Scientist: The binder covers a surface formed by the N-terminal loop, strands and a neighbouring helix of a PDZ domain-containing protein from Pseudomonadota.

The target sequence is MQQRLGIGFEFSKKTTGAHVLQVEQQSIAESAGLQAGVVILEMAGSTLKESNDVIDAVKRQAPGTWLPLKVMREGMITEIIAKFPPLAK

The starting nanobody is QVQLVESGGGLVQAGGSLRLACIASGRTSRIKVVAWFRQAPGKEREFVAAINWSDGRTYYGESVKGRFTISRDNAKNTVYLQMNRLKPEDTAVYFCAAPTIGYDSTDNEDDYNFWGQGTQVTVSS

Here is the predicted structure of the unmutated complex.
């Protein structure tokens, strides 16, 4: 089973980054404060250029680790941390 | 609007092989990922494999890894599932599916909006 952040997105022809269209309820993305309308520019310091970059970055996250996201919202850049839960023992 | 049609299902003996095809039509330029799911009688739908349309990167469910190979022919708008060393537990209706937007995983059936009607694969012992 693949880990998931819980976002639906698309890439714009005009800018790089994943334009968030949907945030799944009770997801890691929601808990991290992601909202529809933001653009995720980087995951773990790597620029997002296409959908595979998103899938790969999420797939690489180990349980119990955090994923820093560089996001743009209304022209302002900030960092959001997505915290992946540890495996249940 | 995308339409997906599966073909290639049938009856095969254990240890045999089948190749399924998923032919896409309509607005195929919007396809980001194509996946195969399967559903055996009385069971929930299970992820089998996915392929990213743009770069061909593949993803497999653990139960089929090493036995099944997903591939694509973008010129024909077709995705193939090569199923080798088939087992009775592979018996299911196989569906191809595609989402409308990008998602951060490939194995969640709820992300998929376009579905084929399914093709039956039966593996006899």
């Amino acid at each position: 089973m693949q880990q998931r952040l819980g976002i639906g997105f698309e890439f714009s022809k005009k800018t790089t980054g994943a334009h968030v269209l949907q945030v799944e309820q009770q997801s890691i993305a929601e808990s991290a404060g992601l909202q529809a309308g933001v653009v995720i520019l980087e995951m773990a310091g790597s620029t997002l250029k296409e959908s595979n970059d998103v899938i790969d970055a999420v797939k690489r996250q180990a349980p119990g680790t955090w994923l820093p996201l560089k996001v743009m919202r209304e022209g302002m850049i900030t960092e959001i941390i997505a915290k992946f839960p540890p495996l249940a023992k | 609007q995308v339409q997906l049609v599966e073909s290639g299902g049938g009856l095969v003996q254990a240890g045999g092989s089948l190749r399924l095809a998923c032919i896409a039509s309509g607005r195929t330029s919007r396809i980001k990922v194509v996946a195969w799911f399967r559903q055996a009688p009385g069971k929930e739908r299970e992820f089998v494999a996915a392929i990213n349309w743009s770069d061909g990167r593949t993803y497999y469910g653990e139960s089929v890894k090493g036995r099944f190979t997903i591939s694509r022919d973008n010129a024909k708008n077709t995705v193939y599932l090569q199923m080798n060393r088939l087992k009775p537990e592979d018996t299911a209706v196989y569906f191809c599916a595609a989402p409308t937007i990008g998602y951060d995983s490939t194995d969640n059936e709820d992300d998929y909006n376009f579905w084929g009607q399914g093709t039956q694969v039966t593996v006899s012992s």

Numbering runs sequentially along each chain, with no antibody scheme. How does the nanobody sit?

Colleague: All structures and effects here are computed predictions, with nothing measured. The binder's CDR3 runs along the target strand around F9 and reaches the loop from Q2 to G6. Its CDR2 faces the helix around target N52, I55 and D56.

Scientist: What does the candidate G102D/D111S do?

Colleague: Predicted affinity decreases. In CDR3, D102 keeps glycine's backbone hydrogen bond to target F9 and adds contacts with F9 and S51. But S111 gives up the salt bridge to target R4, and binder S105 loses its bond to that arginine. Those losses may outweigh the gains, though the replacements aren't separated.

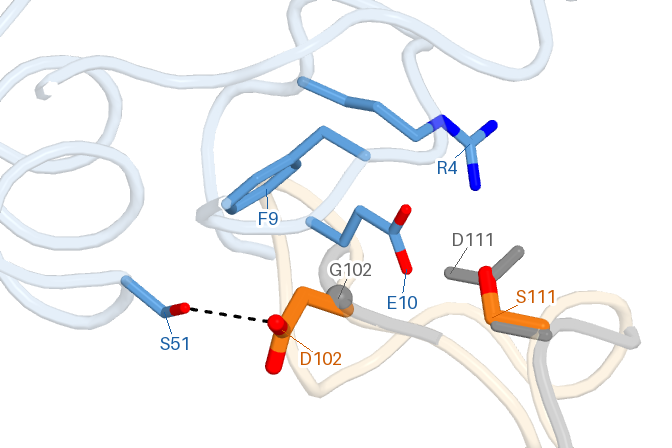
G102D/D111S near target R4, F9, E10 and S51, with old side chains gray, new ones orange and target residues blue. The close-ups each come from a single predicted structure, whose polar contacts are dashed; the text counts only contacts that most of the models share.

Scientist: And D104A, also in CDR3?

Colleague: It is predicted to be severely damaging. The aspartate hydrogen-bonds to the backbone of target L5, G6 and I7, much as PDZ domains typically hold a peptide's terminal carboxylate. Alanine cannot do that, and the binder has no reliable placement.

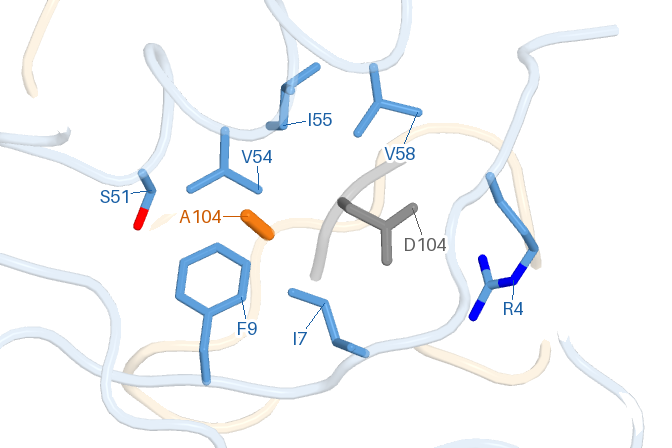
D104A laid onto the earlier design's pose, near target R4, I7, F9 and I55.

Scientist: What about G102N/T106Y?

Colleague: Predicted affinity increases, making this the incumbent. N102 keeps the backbone pairing with target F9, adds hydrogen bonds to F9's backbone and to E10, and touches F9 and S51. Y106, further along CDR3, retains its backbone bond to target Q2 but trades the other Q2 bond for contacts with target N52 and I55. Either replacement could be responsible.

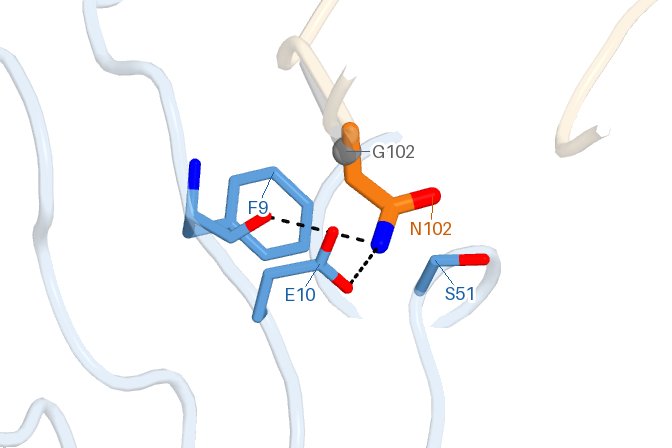
G102N beside target F9, E10 and S51.

Scientist: Suppose we add D55S in CDR2.

Colleague: That is predicted to be advantageous, and it is carried forward. The aspartate sat close to target E50, another negative charge. Serine keeps the hydrogen bond to target N52, so relief of that repulsion is the likely benefit.

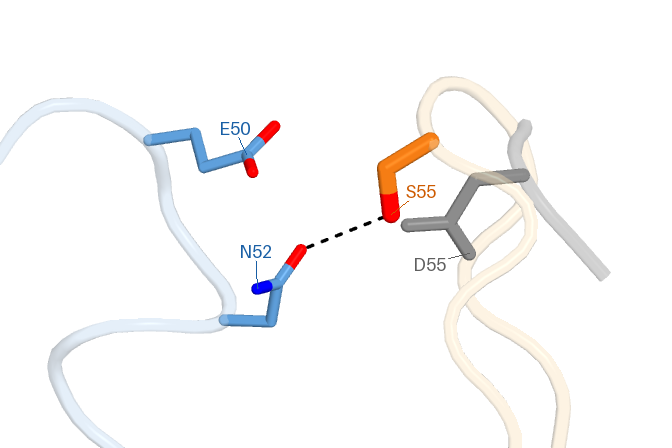
D55S beside target E50 and N52.

Scientist: And Y106T, which restores the original residue?

Colleague: Predicted affinity rises, giving a new incumbent. The tyrosine had come to lie against target I55 and K59, with a hydrogen bond to K59. Threonine still touches I55 and restores the bonds to target Q2, while binder N108 regains contact with target R4. This suggests that N102 drove the earlier paired gain, although the background has changed.

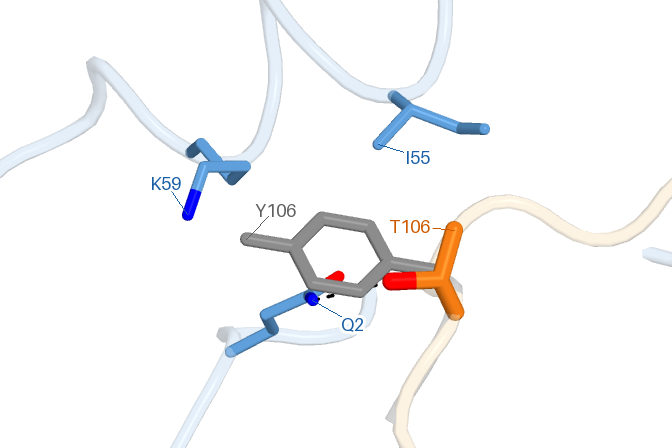
Y106T among target Q2, I55 and K59.

Scientist: How does D104A fare on this incumbent?

Colleague: Predicted affinity falls, though less steeply than before. Alanine only grazes the pocket lined by target L5, I7, F9, V54, I55 and V58, and the carboxylate's bonds to the loop backbone are gone. The improved interface may cushion that loss.

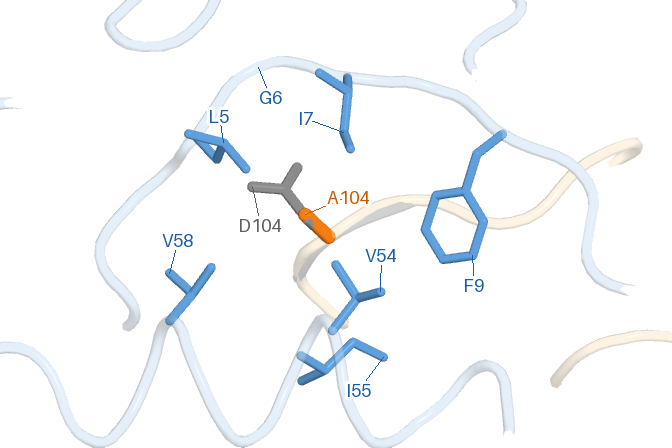
D104A near target L5, G6, I7, F9 and V58.

Scientist: What happens with Y59W in CDR2?

Colleague: It is predicted to be damaging. Tyrosine rests against target I55, D56 and K59 and hydrogen-bonds to D56. Tryptophan keeps that bond and the I55 and K59 contacts, but leans on target N52 in place of D56. The contacts don't clearly explain the decline.

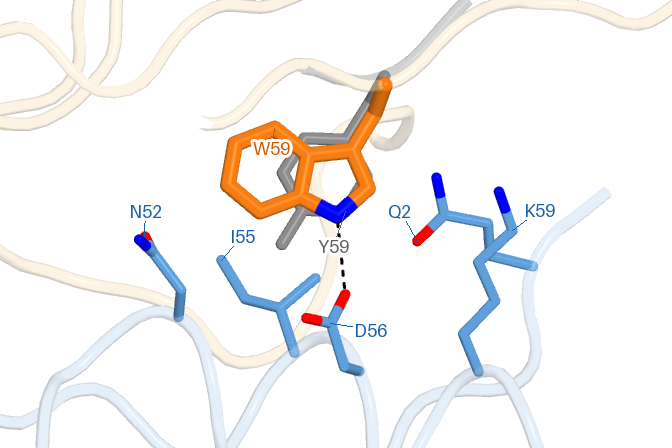
Y59W against target N52, I55, D56 and K59.

Scientist: And S55T?

Colleague: It is predicted to be tolerated, with essentially no change, so the incumbent keeps serine. Threonine preserves the hydrogen bond to target N52 and adds contact with E50. Either small, neutral hydroxyl side chain seems to suit this spot.

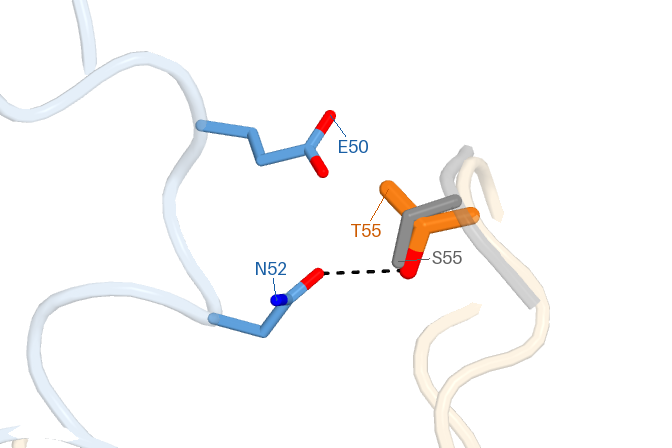
S55T beside target E50 and N52.

Scientist: What does D104I/D107S give?

Colleague: A large decrease in predicted affinity, with no dependable binding arrangement. Isoleucine cannot hydrogen-bond to the target loop through its side chain. The replacement at 107 also removes a CDR3 aspartate that bonded to the backbone of target Q2, so the blame cannot be divided.

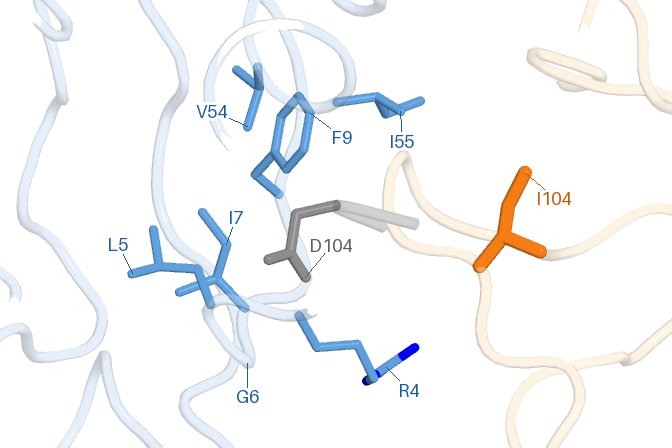
D104I laid onto the earlier design's pose, near target L5, G6 and I7.

Scientist: How about R57N/D111Y?

Colleague: Predicted affinity drops sharply. In CDR2, R57 touched target N52 and formed a salt bridge with D56, whereas asparagine offers only a hydrogen bond to D56. Y111 touches target R4 and hydrogen-bonds to R4 and E24, but the salt bridge goes, as does binder S105's bond to R4. Neutral bonds appear to be poor substitutes for these charge pairs.

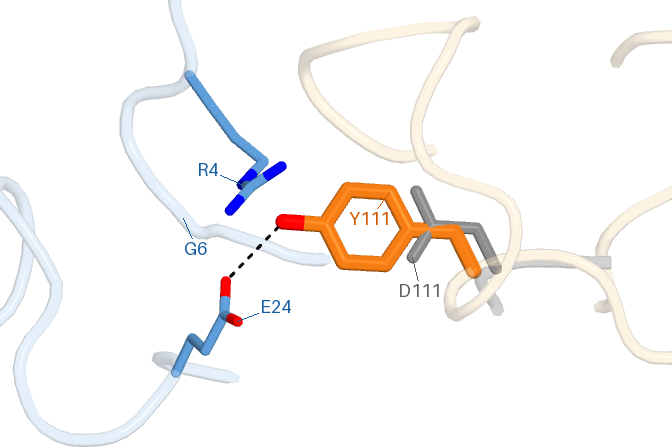
D111Y near target R4, G6 and E24.

Scientist: And S105L in CDR3?

Colleague: It is predicted to be very damaging. Serine hydrogen-bonds to target R4, and with leucine the binder's position becomes uncertain. The missing hydroxyl, the added bulk or both could be the cause.

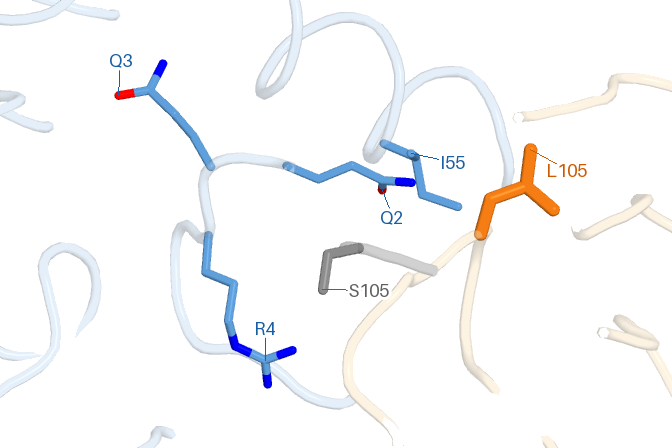
S105L laid onto the earlier design's pose, near target Q2, Q3, R4 and I55.

Scientist: What is the effect of Y59F?

Colleague: Predicted affinity decreases. Without the hydroxyl, the ring still touches target I55 but loses the hydrogen bond to D56 and the contacts with D56 and K59. The hydroxyl seems useful, though tryptophan showed that a bond to D56 is not sufficient.

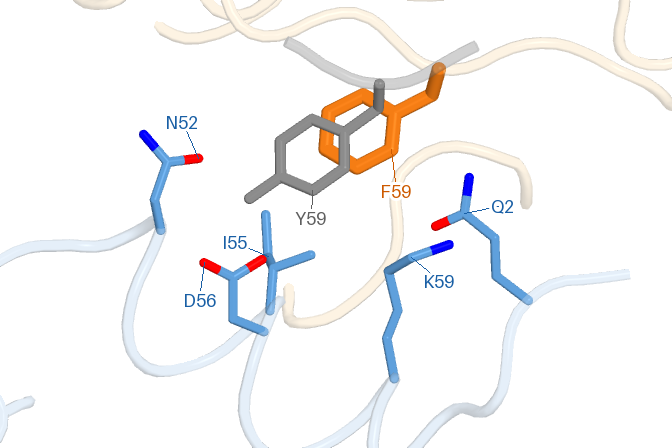
Y59F near target I55, D56 and K59.

Scientist: And Y59R/D104E?

Colleague: Together they are predicted to be strongly damaging. R59 forms a salt bridge with target D56 and a hydrogen bond to target N52, but sits near the positive K59. E104 still bonds to the backbone of target L5, G6 and I7, while binder S105 and T106 lose their bonds to target R4 and Q2. The longer acid may displace CDR3, but charge repulsion at 59 could also contribute.

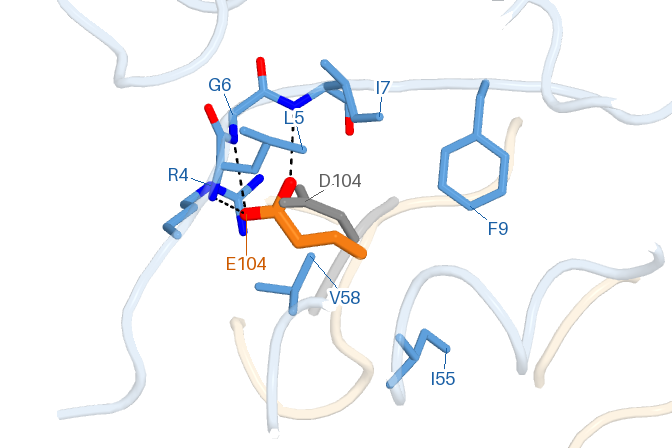
D104E near target R4, L5, G6, I7 and V58.

Scientist: What about Y59F/D104Y?

Colleague: Predicted affinity falls steeply, and no trustworthy pose emerges. F59 lacks the hydroxyl that bonded to target D56, and Y104 puts a large ring where the carboxylate met the target loop. Y59F alone cost less, which suggests that Y104 adds to the harm.

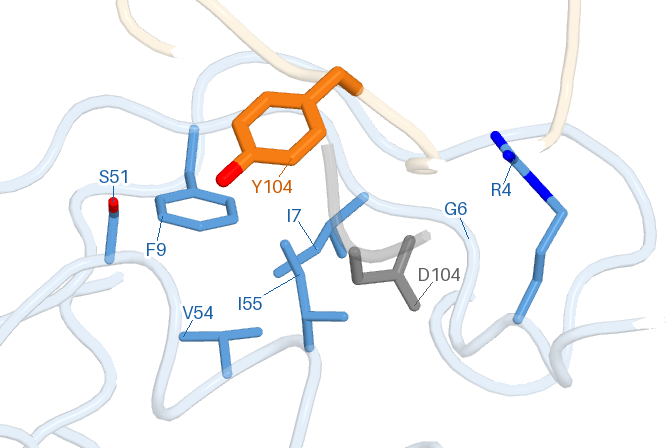
D104Y laid onto the earlier design's pose, near target R4, G6, I7 and F9.

Scientist: How does R57E/Y103M fare?

Colleague: The predicted loss of affinity is large. E57 turns the salt bridge with target D56 into a meeting of negative charges. In CDR3, M103 keeps tyrosine's contact with target G8 and adds I7. Elsewhere, binder K32 in CDR1 loses its salt bridge to target E10, and binder Y59 loses some helix contacts. The charge reversal is a plausible cause, but it isn't isolated.

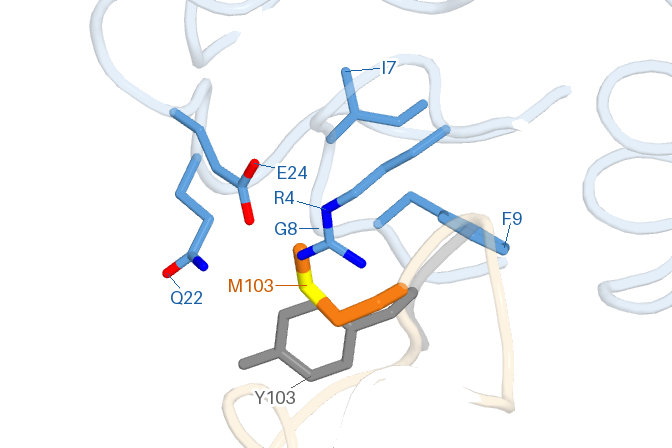
Y103M near target I7, G8, F9 and Q22.

Scientist: And D111V?

Colleague: It is predicted to be highly damaging. Valine makes no lasting target contact, so the salt bridge to target R4 disappears. Binder D104 and S105 also lose their contacts with R4, suggesting that D111 holds the arginine in place for its neighbours.

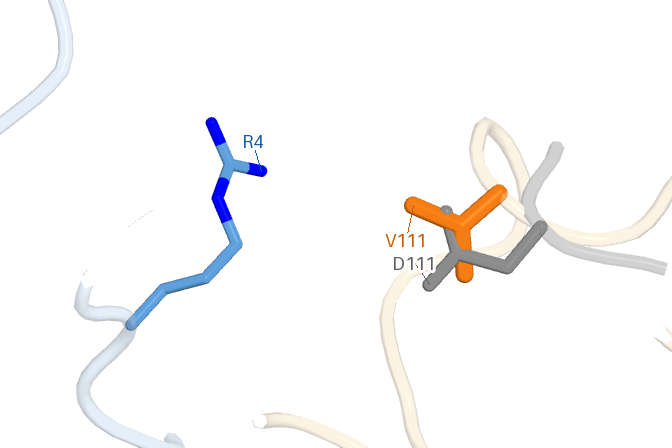
D111V near target R4.

Scientist: What comes of S55T/Y59V?

Colleague: Predicted affinity decreases greatly. T55 keeps the hydrogen bond to target N52, while V59 only brushes target Q2 and K59, giving up tyrosine's hold on I55 and D56. Since S55T alone was neutral, valine is the likely culprit, probably being too short to cover the helix.

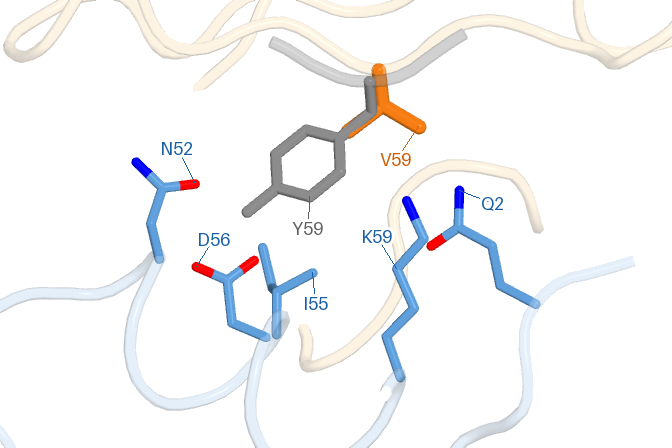
Y59V near target Q2, I55, D56 and K59.

Scientist: And D104W?

Colleague: That replacement is predicted to be severely damaging, and the complex cannot be modelled with confidence. The bulky indole presumably cannot fit the loop at target L5, G6 and I7 or accept its backbone hydrogen bonds as aspartate does.

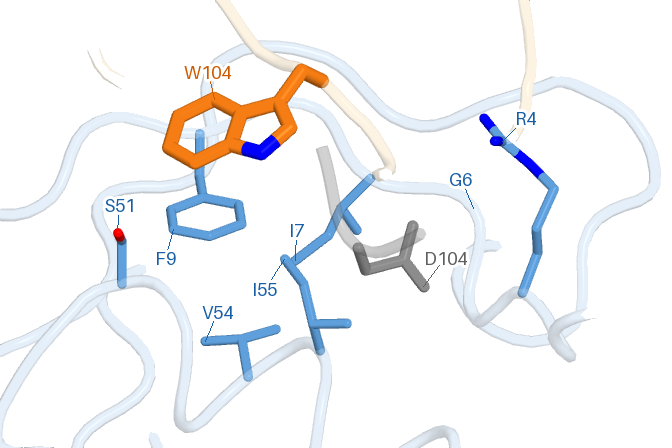
D104W laid onto the earlier design's pose, near target G6, I7, F9 and I55.

Scientist: What about D104Y by itself?

Colleague: Predicted affinity again plunges, with the binding mode unresolved. Tyrosine's hydroxyl apparently cannot stand in for the carboxylate at the target loop, and the harm occurs even with binder Y59 intact.

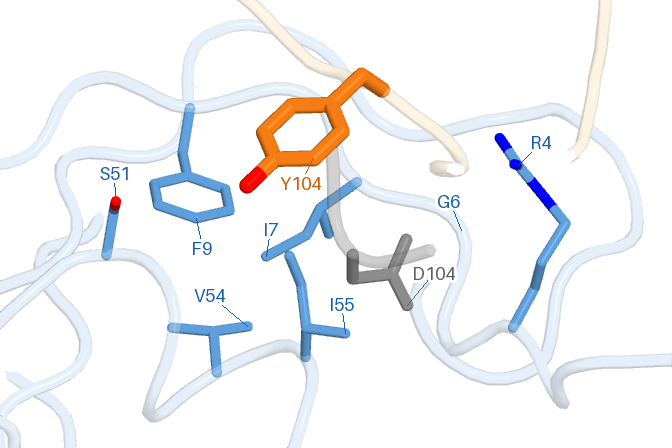
D104Y laid onto the earlier design's pose, near target R4, G6, I7 and F9.

Scientist: Which design comes out best overall?

Colleague: The one carrying D55S/G102N, with threonine back at 106. Its predicted affinity is far higher than the starting design's, and its interface is modelled with confidence.

Its sequence is QVQLVESGGGLVQAGGSLRLACIASGRTSRIKVVAWFRQAPGKEREFVAAINWSSGRTYYGESVKGRFTISRDNAKNTVYLQMNRLKPEDTAVYFCAAPTINYDSTDNEDDYNFWGQGTQVTVSS

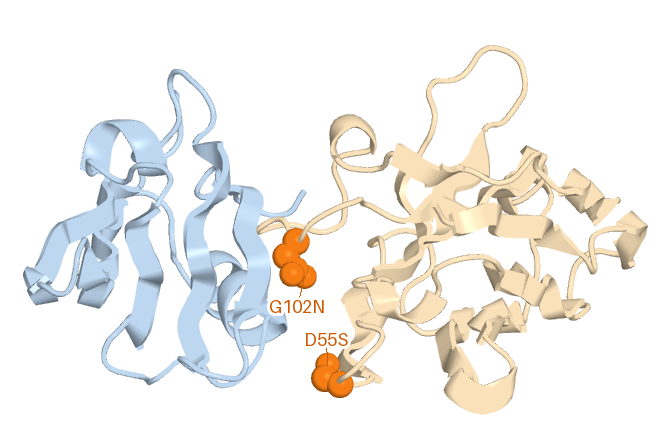
The whole final complex, with the target pale blue, the binder pale orange and side chains that differ from the start as orange spheres.

Scientist: So what does this target want from a binder?

Colleague: In CDR3, the predictions favor aspartate at 104 for the backbone of target L5, G6 and I7, and aspartate at 111, supported by serine at 105, for target R4. They also favor asparagine at 102 along target F9, and threonine over tyrosine at 106 beside target Q2.

In CDR2, they favor tyrosine at 59 across the target helix and serine or threonine at 55. Arginine at 57, opposite target D56, also looks valuable, though it was only replaced in pairs.

They disfavor acidic side chains facing target E50 or D56, hydrophobic or bulky ones at binder 104 and 105, and giving up the negative charge at 111.